# Side-chain substitutions in a PyrR minibinder

The target was the bacterial bifunctional protein PyrR.

Target sequence: MLSRLRYRDARRPTLVSPPRNAEGLFLPTSSSPPHRGAASLADPTEQAEHARSEDLAAARGGGPLLDADGIGRTTRRLAHEIVERNGGLDQLVLVGIPSRGAVLAERLAELIAGFEGTRPPLGRLDITLHRDDLASRGLRSVPRSSDLPDIEGRNVVLVDDVLFTGRTVRAAMDALNDFGRPHRVSLAVLIDRGHRELPIRADVVGKNIPTARGDQVQVLLDEVDGRDAVVVIPGRDRP

Starting binder sequence: GLRERFERRFEEALAAVRDGSPEAIERAIDLIDELYDLARKEGTEEERREFQRRLDEIEIVAEAQKQA

This is the structural model for those sequences.
């Protein structure tokens, strides 16, 4: 019984999965248990590291991973989830991390206004003073400290475009401390691309996109870039 | 329960993606949207995360086929 290998259940051709190359990008639904990763929520991520951005591009015929409609649907789902996790708008504050996180936070605030009839408070959080370039920090005064609504005791949702290593989010949390002590801080991102280097996870994720560490993930938003798209550019070891 | 309802509709979405006709792809996209809503409204945290990951994967394929 143990040696029945050549005989496969053809109904699920996952076993032959990517003979191809080109279109078969996916995180295969693992069929059976042999894989036990204690890798947190990254179990599919380990398989996803083999799903190259080249495979993603091939699946979409060389176009963007998400176009404007895809970003719109994804952002709408984020807005619904943010409101539901908060139990409505009570104490909710959205805080965008410039540039593209601030654009996304604005879009989320507008969507929420449409669903709920009231726009949640919205702020922007400049994290420049909390980055690693200490040489220039001292003279840049407090980041537009008057640009945030009152966050004391509130439920803050930080909004960013891409979660990669987690270092931007860490800087944002440090910067937020300059403005008060919220009741809680949650993280919403449009794209989680994996490869976190800190114990920081998004509470609300628009779309999980497996990438190789060297890939570039670009979120383009009309307000800044002239078009809406999410593009994955494969990494190259050297030109 | 929820999982049973999700799996049934998910299989319908997969079948529509495999069909690949324009009408089937539109149906697949509609089913996928319904399933995101179902997971959000009725799922536990773990169910929402699991269902979302699976829906993300199939939606990428459906969208690619739609533009073809």
């Amino acid at each position: 019984m143990l040696s029945r290998l050549r005989y496969r259940d053809a109904r699920r051709p996952t076993l032959v999965s990517p003979p191809r190359n080109a279109e078969g990008l996916f995180l295969p639904t693992s069929s059976s248990p042999p894989h036990r990763g204690a890798a947190s929520l990254a179990d599919p991520t380990e398989q996803a590291e083999h799903a190259r951005s080249e495979d993603l591009a091939a699946a979409r015929g060389g176009g963007p991973l998400l176009d404007a409609d895809g970003i719109g649907r994804t952002t709408r789902r984020l807005a619904h989830e943010i409101v539901e996790r908060n139990g409505g708008l009570d104490q909710l504050v959205l805080v965008g991390i410039p540039s593209r996180g601030a654009v996304l936070a604005e879009r989320l605030a507008e969507l929420i206004a449409g669903f709920e009839g009231t726009r949640p408070p919205l702020g922007r959080l400049d994290i420049t003073l909390h980055r690693d370039d200490l040489a220039s920090r001292g003279l840049r005064s407090v980041p537009r400290s008057s640009d945030l609504p009152d966050i004391e005791g509130r439920n803050v949702v930080l909004v960013d475009d891409v979660l990669f290593t987690g270092r931007t989010v860490r800087a944002a949390m440090d910067a937020l401390n300059d403005f008060g002590r919220p009741h809680r801080v949650s993280l919403a991102v449009l794209i989680d691309r994996g490869h976190r280097e800190l114990p920081i996870r998004a509470d609300v994720v628009g779309k999980n996109i497996p990438t190789a560490r060297g890939d570039q993930v670009q979120v383009l938003l009309d307000e800044v870039d002239g078009r809406d798209a999410v593009v994955v550019i494969p990494g190259r070891d050297r030109p | 329960g929820l999982r049973e309802r999700f799996e049934r509709r998910f299989e319908e979405a997969l079948a529509a993606v495999r069909d690949g006709s324009p009408e089937a792809i539109e149906r697949a996209i509609d089913l996928i949207d319904e399933l995101y809503d179902l997971a959000r409204k009725e799922g536990t945290e773990e169910e929402r995360r699991e269902f979302q990951r699976r829906l993300d994967e199939i939606e990428i394929v459906a969208e690619a086929q739609k533009q073809a």

All structures here were predicted, and every effect comes from a model's assessment of the interface rather than from a measurement.

## Trial 1: I60A

Shortening Ile60, in the binder's third helix, to alanine had a negative predicted effect. The isoleucine had rested against Leu65 in a target loop, and without it the model could not place the binder reliably. Alanine offers only a methyl group, probably too little to cover that hydrophobic surface.

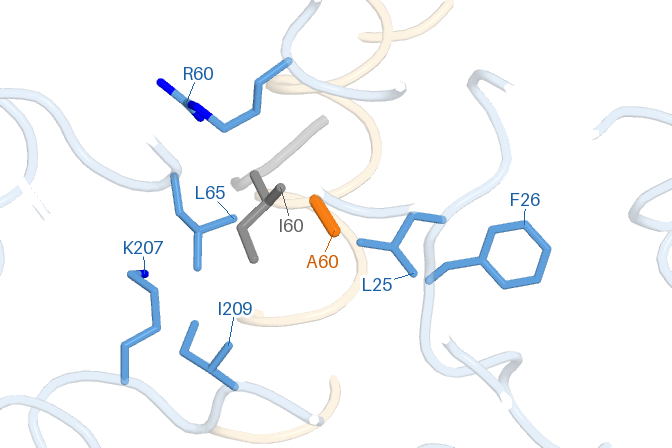
I60A overlaid on the earlier pose, with the old side chain in gray, the new one in orange, and target residues including Leu65 and Ile209 in blue. These views use one predicted model apiece and draw its polar contacts as dashes; the text goes by what most predictions agree on, which may be fewer bonds.

## Trial 2: E45L

With leucine replacing Glu45 in the third helix, the variant ranked lower than the starting design. The glutamate had formed a salt bridge with the target's Arg85. Leucine has no charge to offer an arginine, which may be why no dependable binding arrangement emerged.

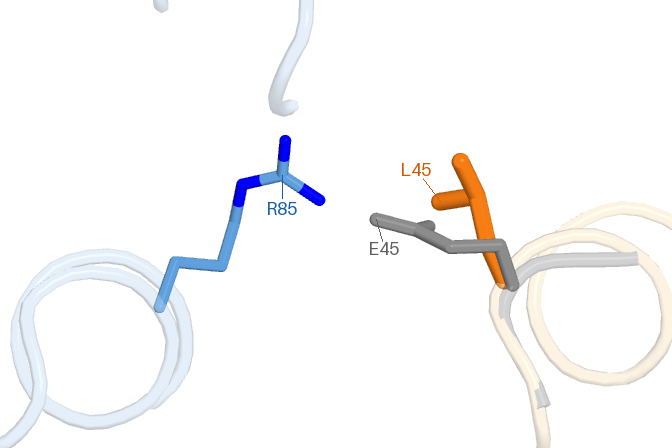
E45L superimposed on the earlier pose, beside the target's Arg85.

## Trial 3: Y36D

Tyr36 in the binder's second helix became aspartate, and computed binding went down. The tyrosine had lain against the target's Arg77 and hydrogen-bonded to its Lys207. An acid might seem a natural partner for these basic residues, but aspartate lacks both the ring and the reach of tyrosine. The variant's placement was too uncertain to show which loss mattered.

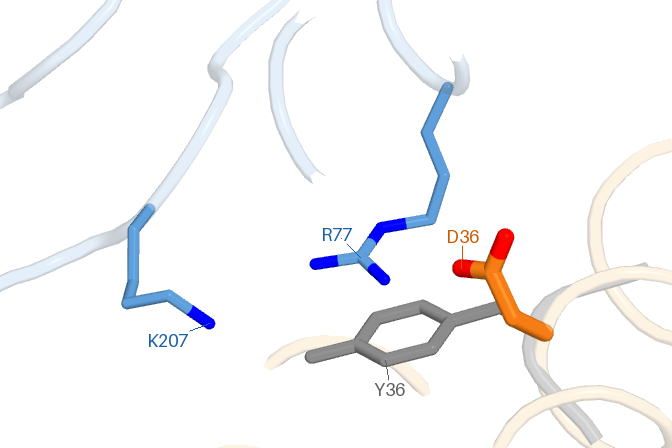
Y36D on the earlier pose, with the target's Arg77 and Lys207.

## Trial 4: E59Q

The predicted effect of changing the third helix's Glu59 to glutamine was negative, so the starting design remained the best so far. Glu59 had made salt bridges with the target's Arg73, Arg77 and Lys207, whereas the variant found no well-defined position. Glutamine is nearly the same shape but neutral, which suggests that this basic patch called for the charge itself.

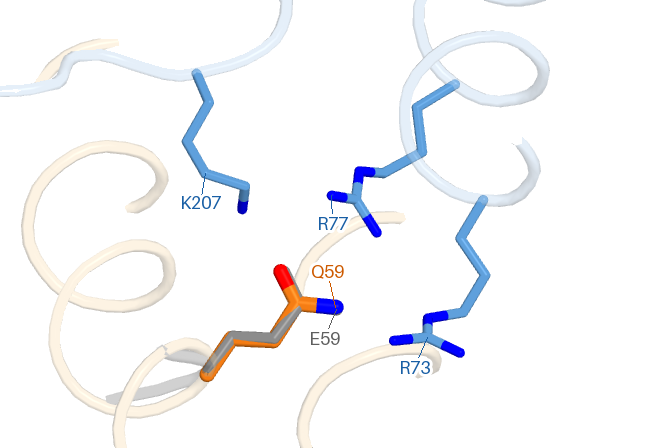
E59Q overlaid on the earlier pose, among the target's Arg73, Arg77 and Lys207.

## Trial 5: E57P

Proline took the place of Glu57 in the third helix, and computed binding went up sharply. The glutamate had had no consistent partner on the target, while proline nestled against the target's Ala48 and Leu56. The binder also shifted, bringing its Ile60 against the target's Arg60 and ending a close approach between its Glu63 and the target's similarly charged Asp67.

Proline usually disturbs a helix, since it lacks a backbone NH for hydrogen bonding. Here its compact nonpolar ring, the adjusted fit, or both apparently outweighed that cost. E57P was carried forward.

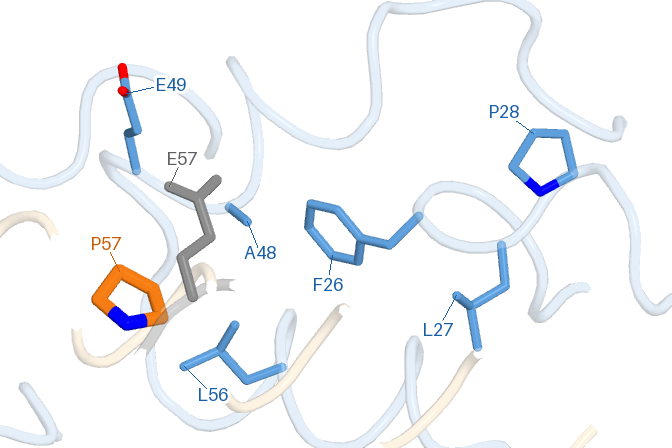
E57P with nearby target residues, including Ala48, Glu49 and Leu56.

## Trial 6: I58Y

Putting tyrosine at the binder's neighboring Ile58 gave a design that ranked far lower than the best so far, now the E57P variant. Ile58 had leaned against the target's Glu49. A bulky aromatic ring may have been hard to accommodate there, although the model gave no trustworthy arrangement in which to check.

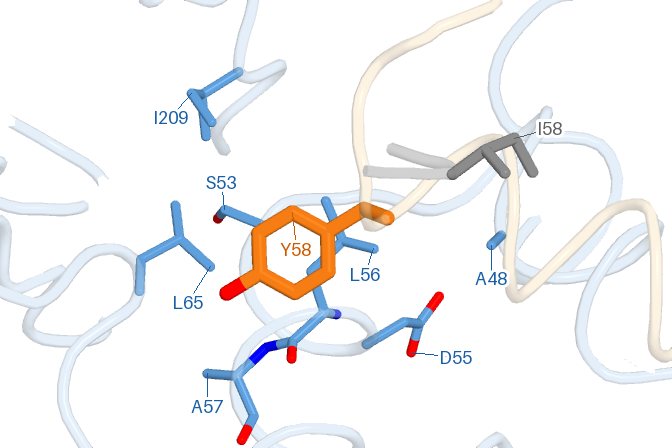
I58Y on the earlier pose, with target residues including Ala48, Leu56 and Leu65.

## Trial 7: E59R

Reversing the charge of the binder's Glu59 with arginine had a strongly negative predicted effect. The glutamate had paired with the target's Arg73, Arg77 and Lys207, and the variant could not be positioned with confidence. Arginine would be expected to repel that cluster, so the result agreed with E59Q in pointing to a need for negative charge.

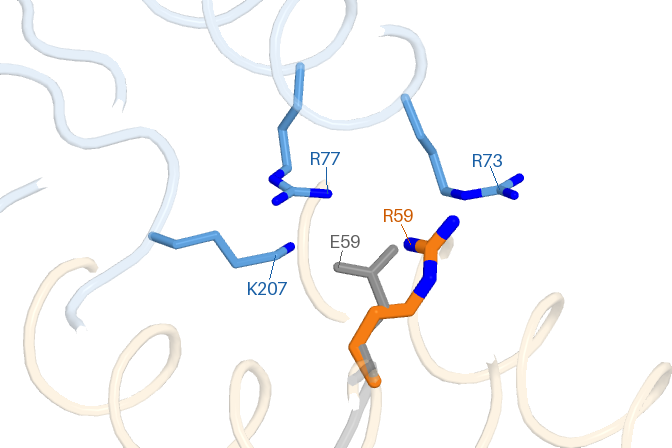
E59R superimposed on the earlier pose, with the target's Arg73, Arg77 and Lys207.

## Trial 8: I58R

When the binder's Ile58 became arginine, computed binding went down steeply. Because isoleucine had touched the target's Glu49, a salt bridge was conceivable, but the model settled on no clear complex. The position may have depended on a nonpolar shape that a long, charged side chain could not reproduce.

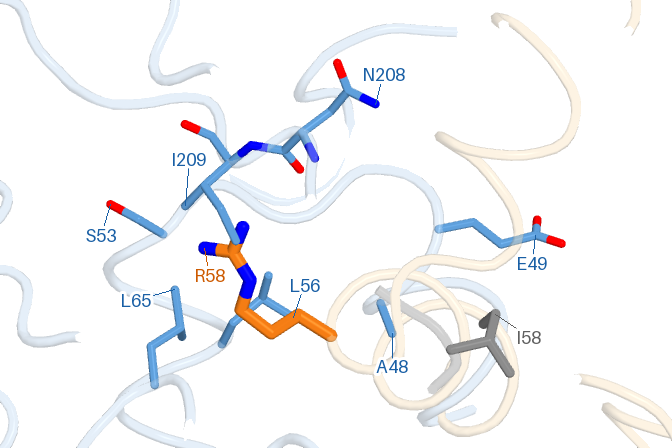
I58R overlaid on the earlier pose, with the target's Glu49, Leu56 and surrounding residues.

## Trial 9: I58V

Trimming the binder's Ile58 to valine left the design ranked far lower. Valine keeps isoleucine's branched, hydrophobic character and is just one carbon smaller, yet the binder's placement again became uncertain. The original contact with the target's Glu49 hardly explains so large a loss. Taken with tyrosine and arginine, the result suggests that the prediction was sensitive to isoleucine's exact shape.

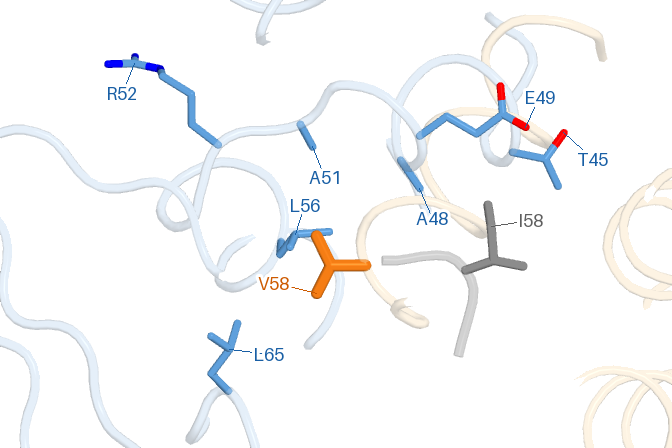
I58V on the earlier pose, with target residues including Ala48, Glu49 and Arg52.

## Trial 10: Y36F

Phenylalanine replaced the binder's Tyr36, and the predicted effect was large and negative. Its ring could in principle still lie against the target's Arg77, but it has no hydroxyl to bond with the target's Lys207, and no reliable pose resulted. Since neither a bare ring nor the short, polar aspartate stood in for tyrosine, the site probably favored a hydrogen-bonding group held out at the ring's full length.

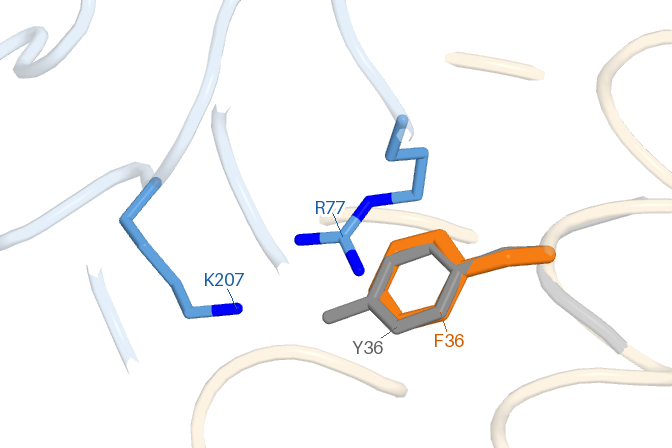
Y36F superimposed on the earlier pose, beside the target's Arg77 and Lys207.

## Trial 11: E63T

Exchanging Glu63, late in the third helix, for threonine produced a design that ranked higher. The glutamate had formed a salt bridge with the target's Arg73. After a shift in pose, threonine only grazed the target's Leu65 and Asp67.

These contacts alone do not explain the gain, and the close approach to Asp67's like charge had already disappeared with E57P. A shorter, neutral side chain may simply have let the helix settle better. E63T joined E57P in the best design so far.

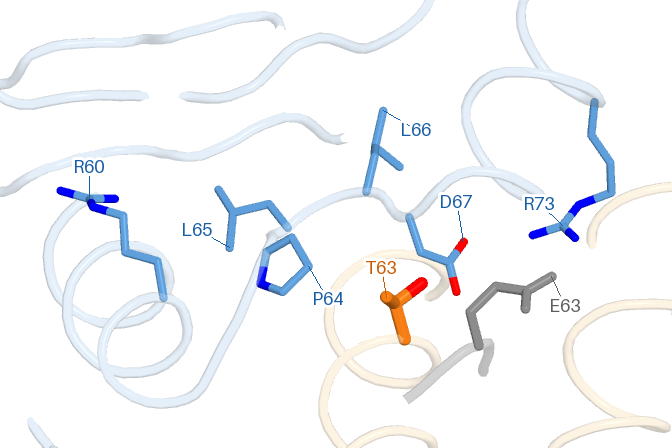
E63T with the target's Leu65, Asp67, Arg73 and their neighbors.

## Trial 12: Q52W

Tryptophan in place of the third helix's Gln52 sent computed binding down. Glutamine had hydrogen-bonded to the target's backbone at Val205 and Gly206, while tryptophan lay against the target's Arg77 and Glu81 instead.

As the binder moved, its Asp33 traded a salt bridge with the target's Arg73 for simple packing. Its Arg40 also stopped packing against the target's Glu81, and its Asp56 lost a hydrogen bond to the target's Asn208. The large ring apparently did not repay the polar contacts it disturbed.

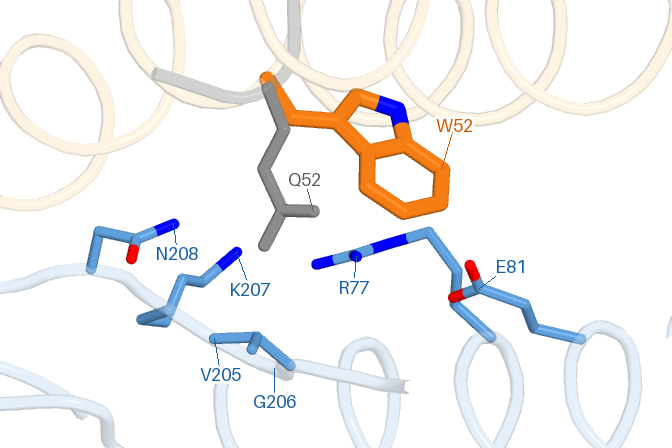
Q52W with target residues including Arg77, Glu81, Val205 and Gly206.

## Trial 13: R40H

Changing Arg40 in the second helix to histidine had a negative predicted effect. Arginine had stretched along the target's His80, Glu81 and Glu84, forming a salt bridge with Glu84. Histidine touched Glu81, Glu84 and Arg85 on that same helix, with a hydrogen bond replacing the bridge.

In the shifted pose, the binder's Asp37 came close to the target's like-charged Glu84, and the binder's Arg48 lost its salt bridge to the target's Glu81. Packing changed elsewhere too, but a plausible reading is that the mostly neutral histidine matched this acidic patch less well.

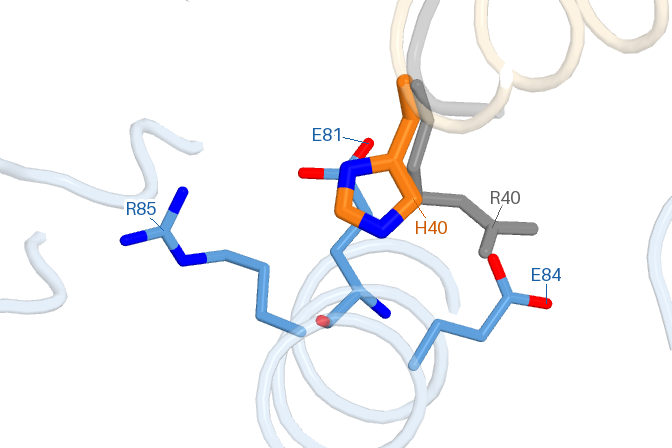
R40H with the target's Glu81, Glu84 and Arg85, the old binder overlaid on the new pose.

## Trial 14: T63I

With the binder's Thr63 changed to isoleucine, the design ranked about the same. Threonine's faint contacts with the target's Leu65 and Asp67 gave way to packing against its Arg73, and a shift brought the binder's Ile60 against the target's Lys207. Both side chains are neutral and branch near the backbone, which may be why either was tolerated. Threonine was kept.

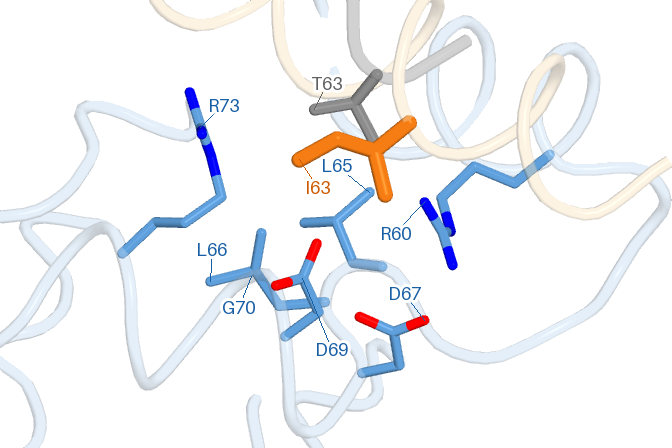
T63I among target residues including Leu65, Asp67 and Arg73.

## Trial 15: D56S

Serine was substituted for Asp56 in the third helix, and computed binding went down by a wide margin. Aspartate had sat against the target's Lys207 and hydrogen-bonded to both the backbone and the side chain of its Asn208. The variant adopted a different pose altogether, with serine touching the target's Ala171. Shorter and uncharged, serine probably could not maintain the loop contacts that helped locate the binder.

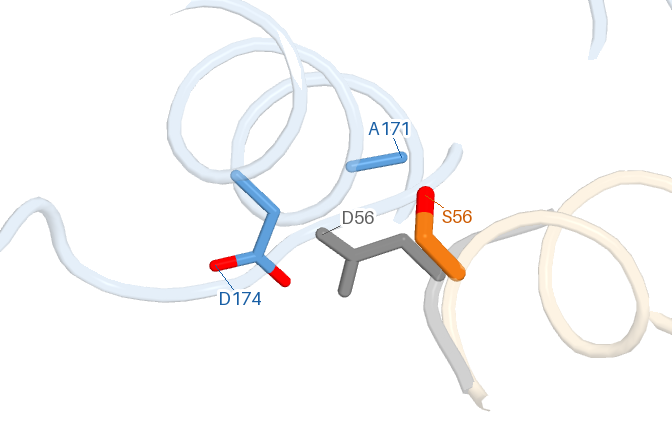
D56S with the target's Ala171 and Asp174, the old binder overlaid on the new pose.

## Trial 16: E59W

A variant with tryptophan at the binder's Glu59 ranked far lower. In the best design so far, this glutamate bridged to the target's Arg73 and Lys207 and also lay along the lysine. Aromatic rings can interact favorably with positive charges, but tryptophan yielded no convincing complex. As with glutamine and arginine, the missing negative charge was the likely cause.

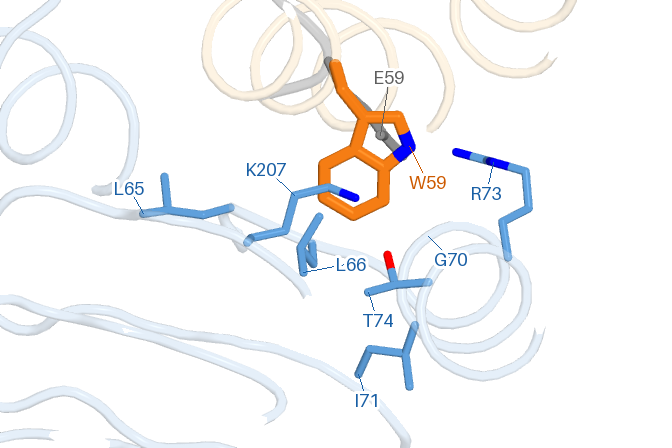
E59W on the earlier pose, with target residues including Leu65, Arg73 and Lys207.

## Trial 17: Q67H

Replacing Gln67, near the binder's C-terminus, with histidine had a strongly positive predicted effect. Glutamine had only brushed the target's Asp67, whereas histidine hydrogen-bonded to it and rested against the target's Pro64. The pose adjusted so that the binder's Thr63 met the target's Leu66, while the binder's Asp33 went from a salt bridge to packing with the target's Arg73.

Histidine combines a flat ring with hydrogen-bonding nitrogens, which may have helped secure the end of the helix to this loop. Q67H was retained.

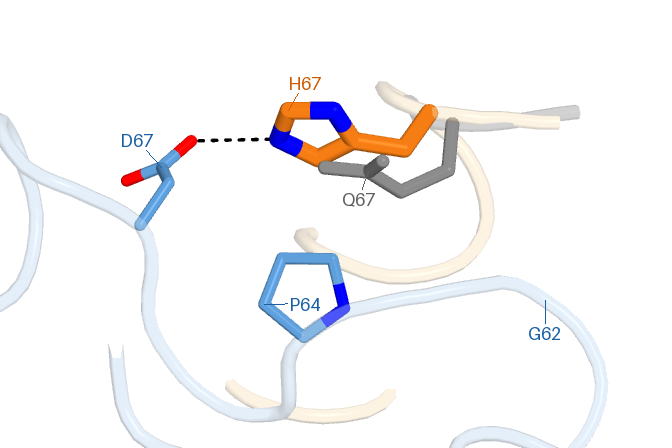
Q67H with the target's Gly62, Pro64 and Asp67, the old binder overlaid on the new pose.

## The highest-ranked design

The best design overall combined E57P, E63T and Q67H. It ranked far higher than the start, and its interface was predicted with confidence.

Final binder sequence: GLRERFERRFEEALAAVRDGSPEAIERAIDLIDELYDLARKEGTEEERREFQRRLDPIEIVATAQKHA

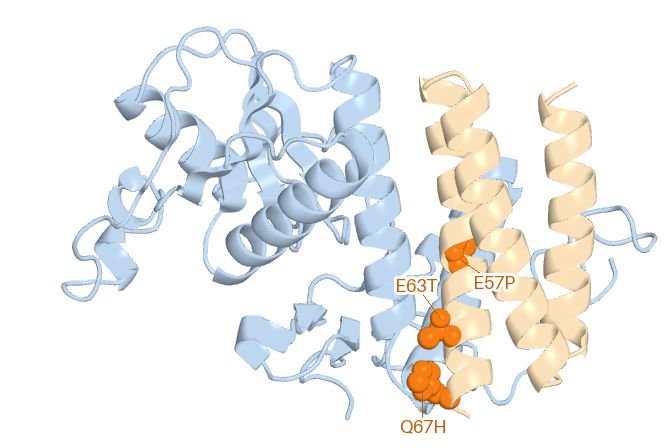
The whole final complex, with PyrR in pale blue, the binder in pale orange, and the side chains from E57P, E63T and Q67H as orange spheres.

## What PyrR wants from a binder

The predictions favored charges matched to the target's helical surface. The clearest case was the binder's Glu59, facing the target's Arg73 and Lys207, where neutral, positive and aromatic replacements all ranked lower. Farther along, the binder's Arg40 suited the target's Glu84, and the binder's Glu45 suited the target's Arg85.

They also favored well-placed hydrogen bonds to the target loop from Val205 to Asn208. The binder supplied these through the hydroxyl-bearing ring of Tyr36, the amide of Gln52 and the acid of Asp56.

Nonpolar packing along the binder's third helix completed the fit. In the final model, Pro57 lay against the target's Arg52, and Ile60 against the target's Leu56, Leu65 and Ile209. The binder's Ile58 outranked every replacement tried, though it was not among the final interface contacts. Near the binder's tip, the model preferred a neutral threonine or isoleucine at position 63, and a histidine at 67 that could both pack and hydrogen-bond.

The changes to avoid, on these predictions, were removing the matched charges at binder positions 40, 45 and 59, dropping the hydroxyl at 36, shortening the side chains at 56, 58 or 60, and adding bulk at 52 or 58.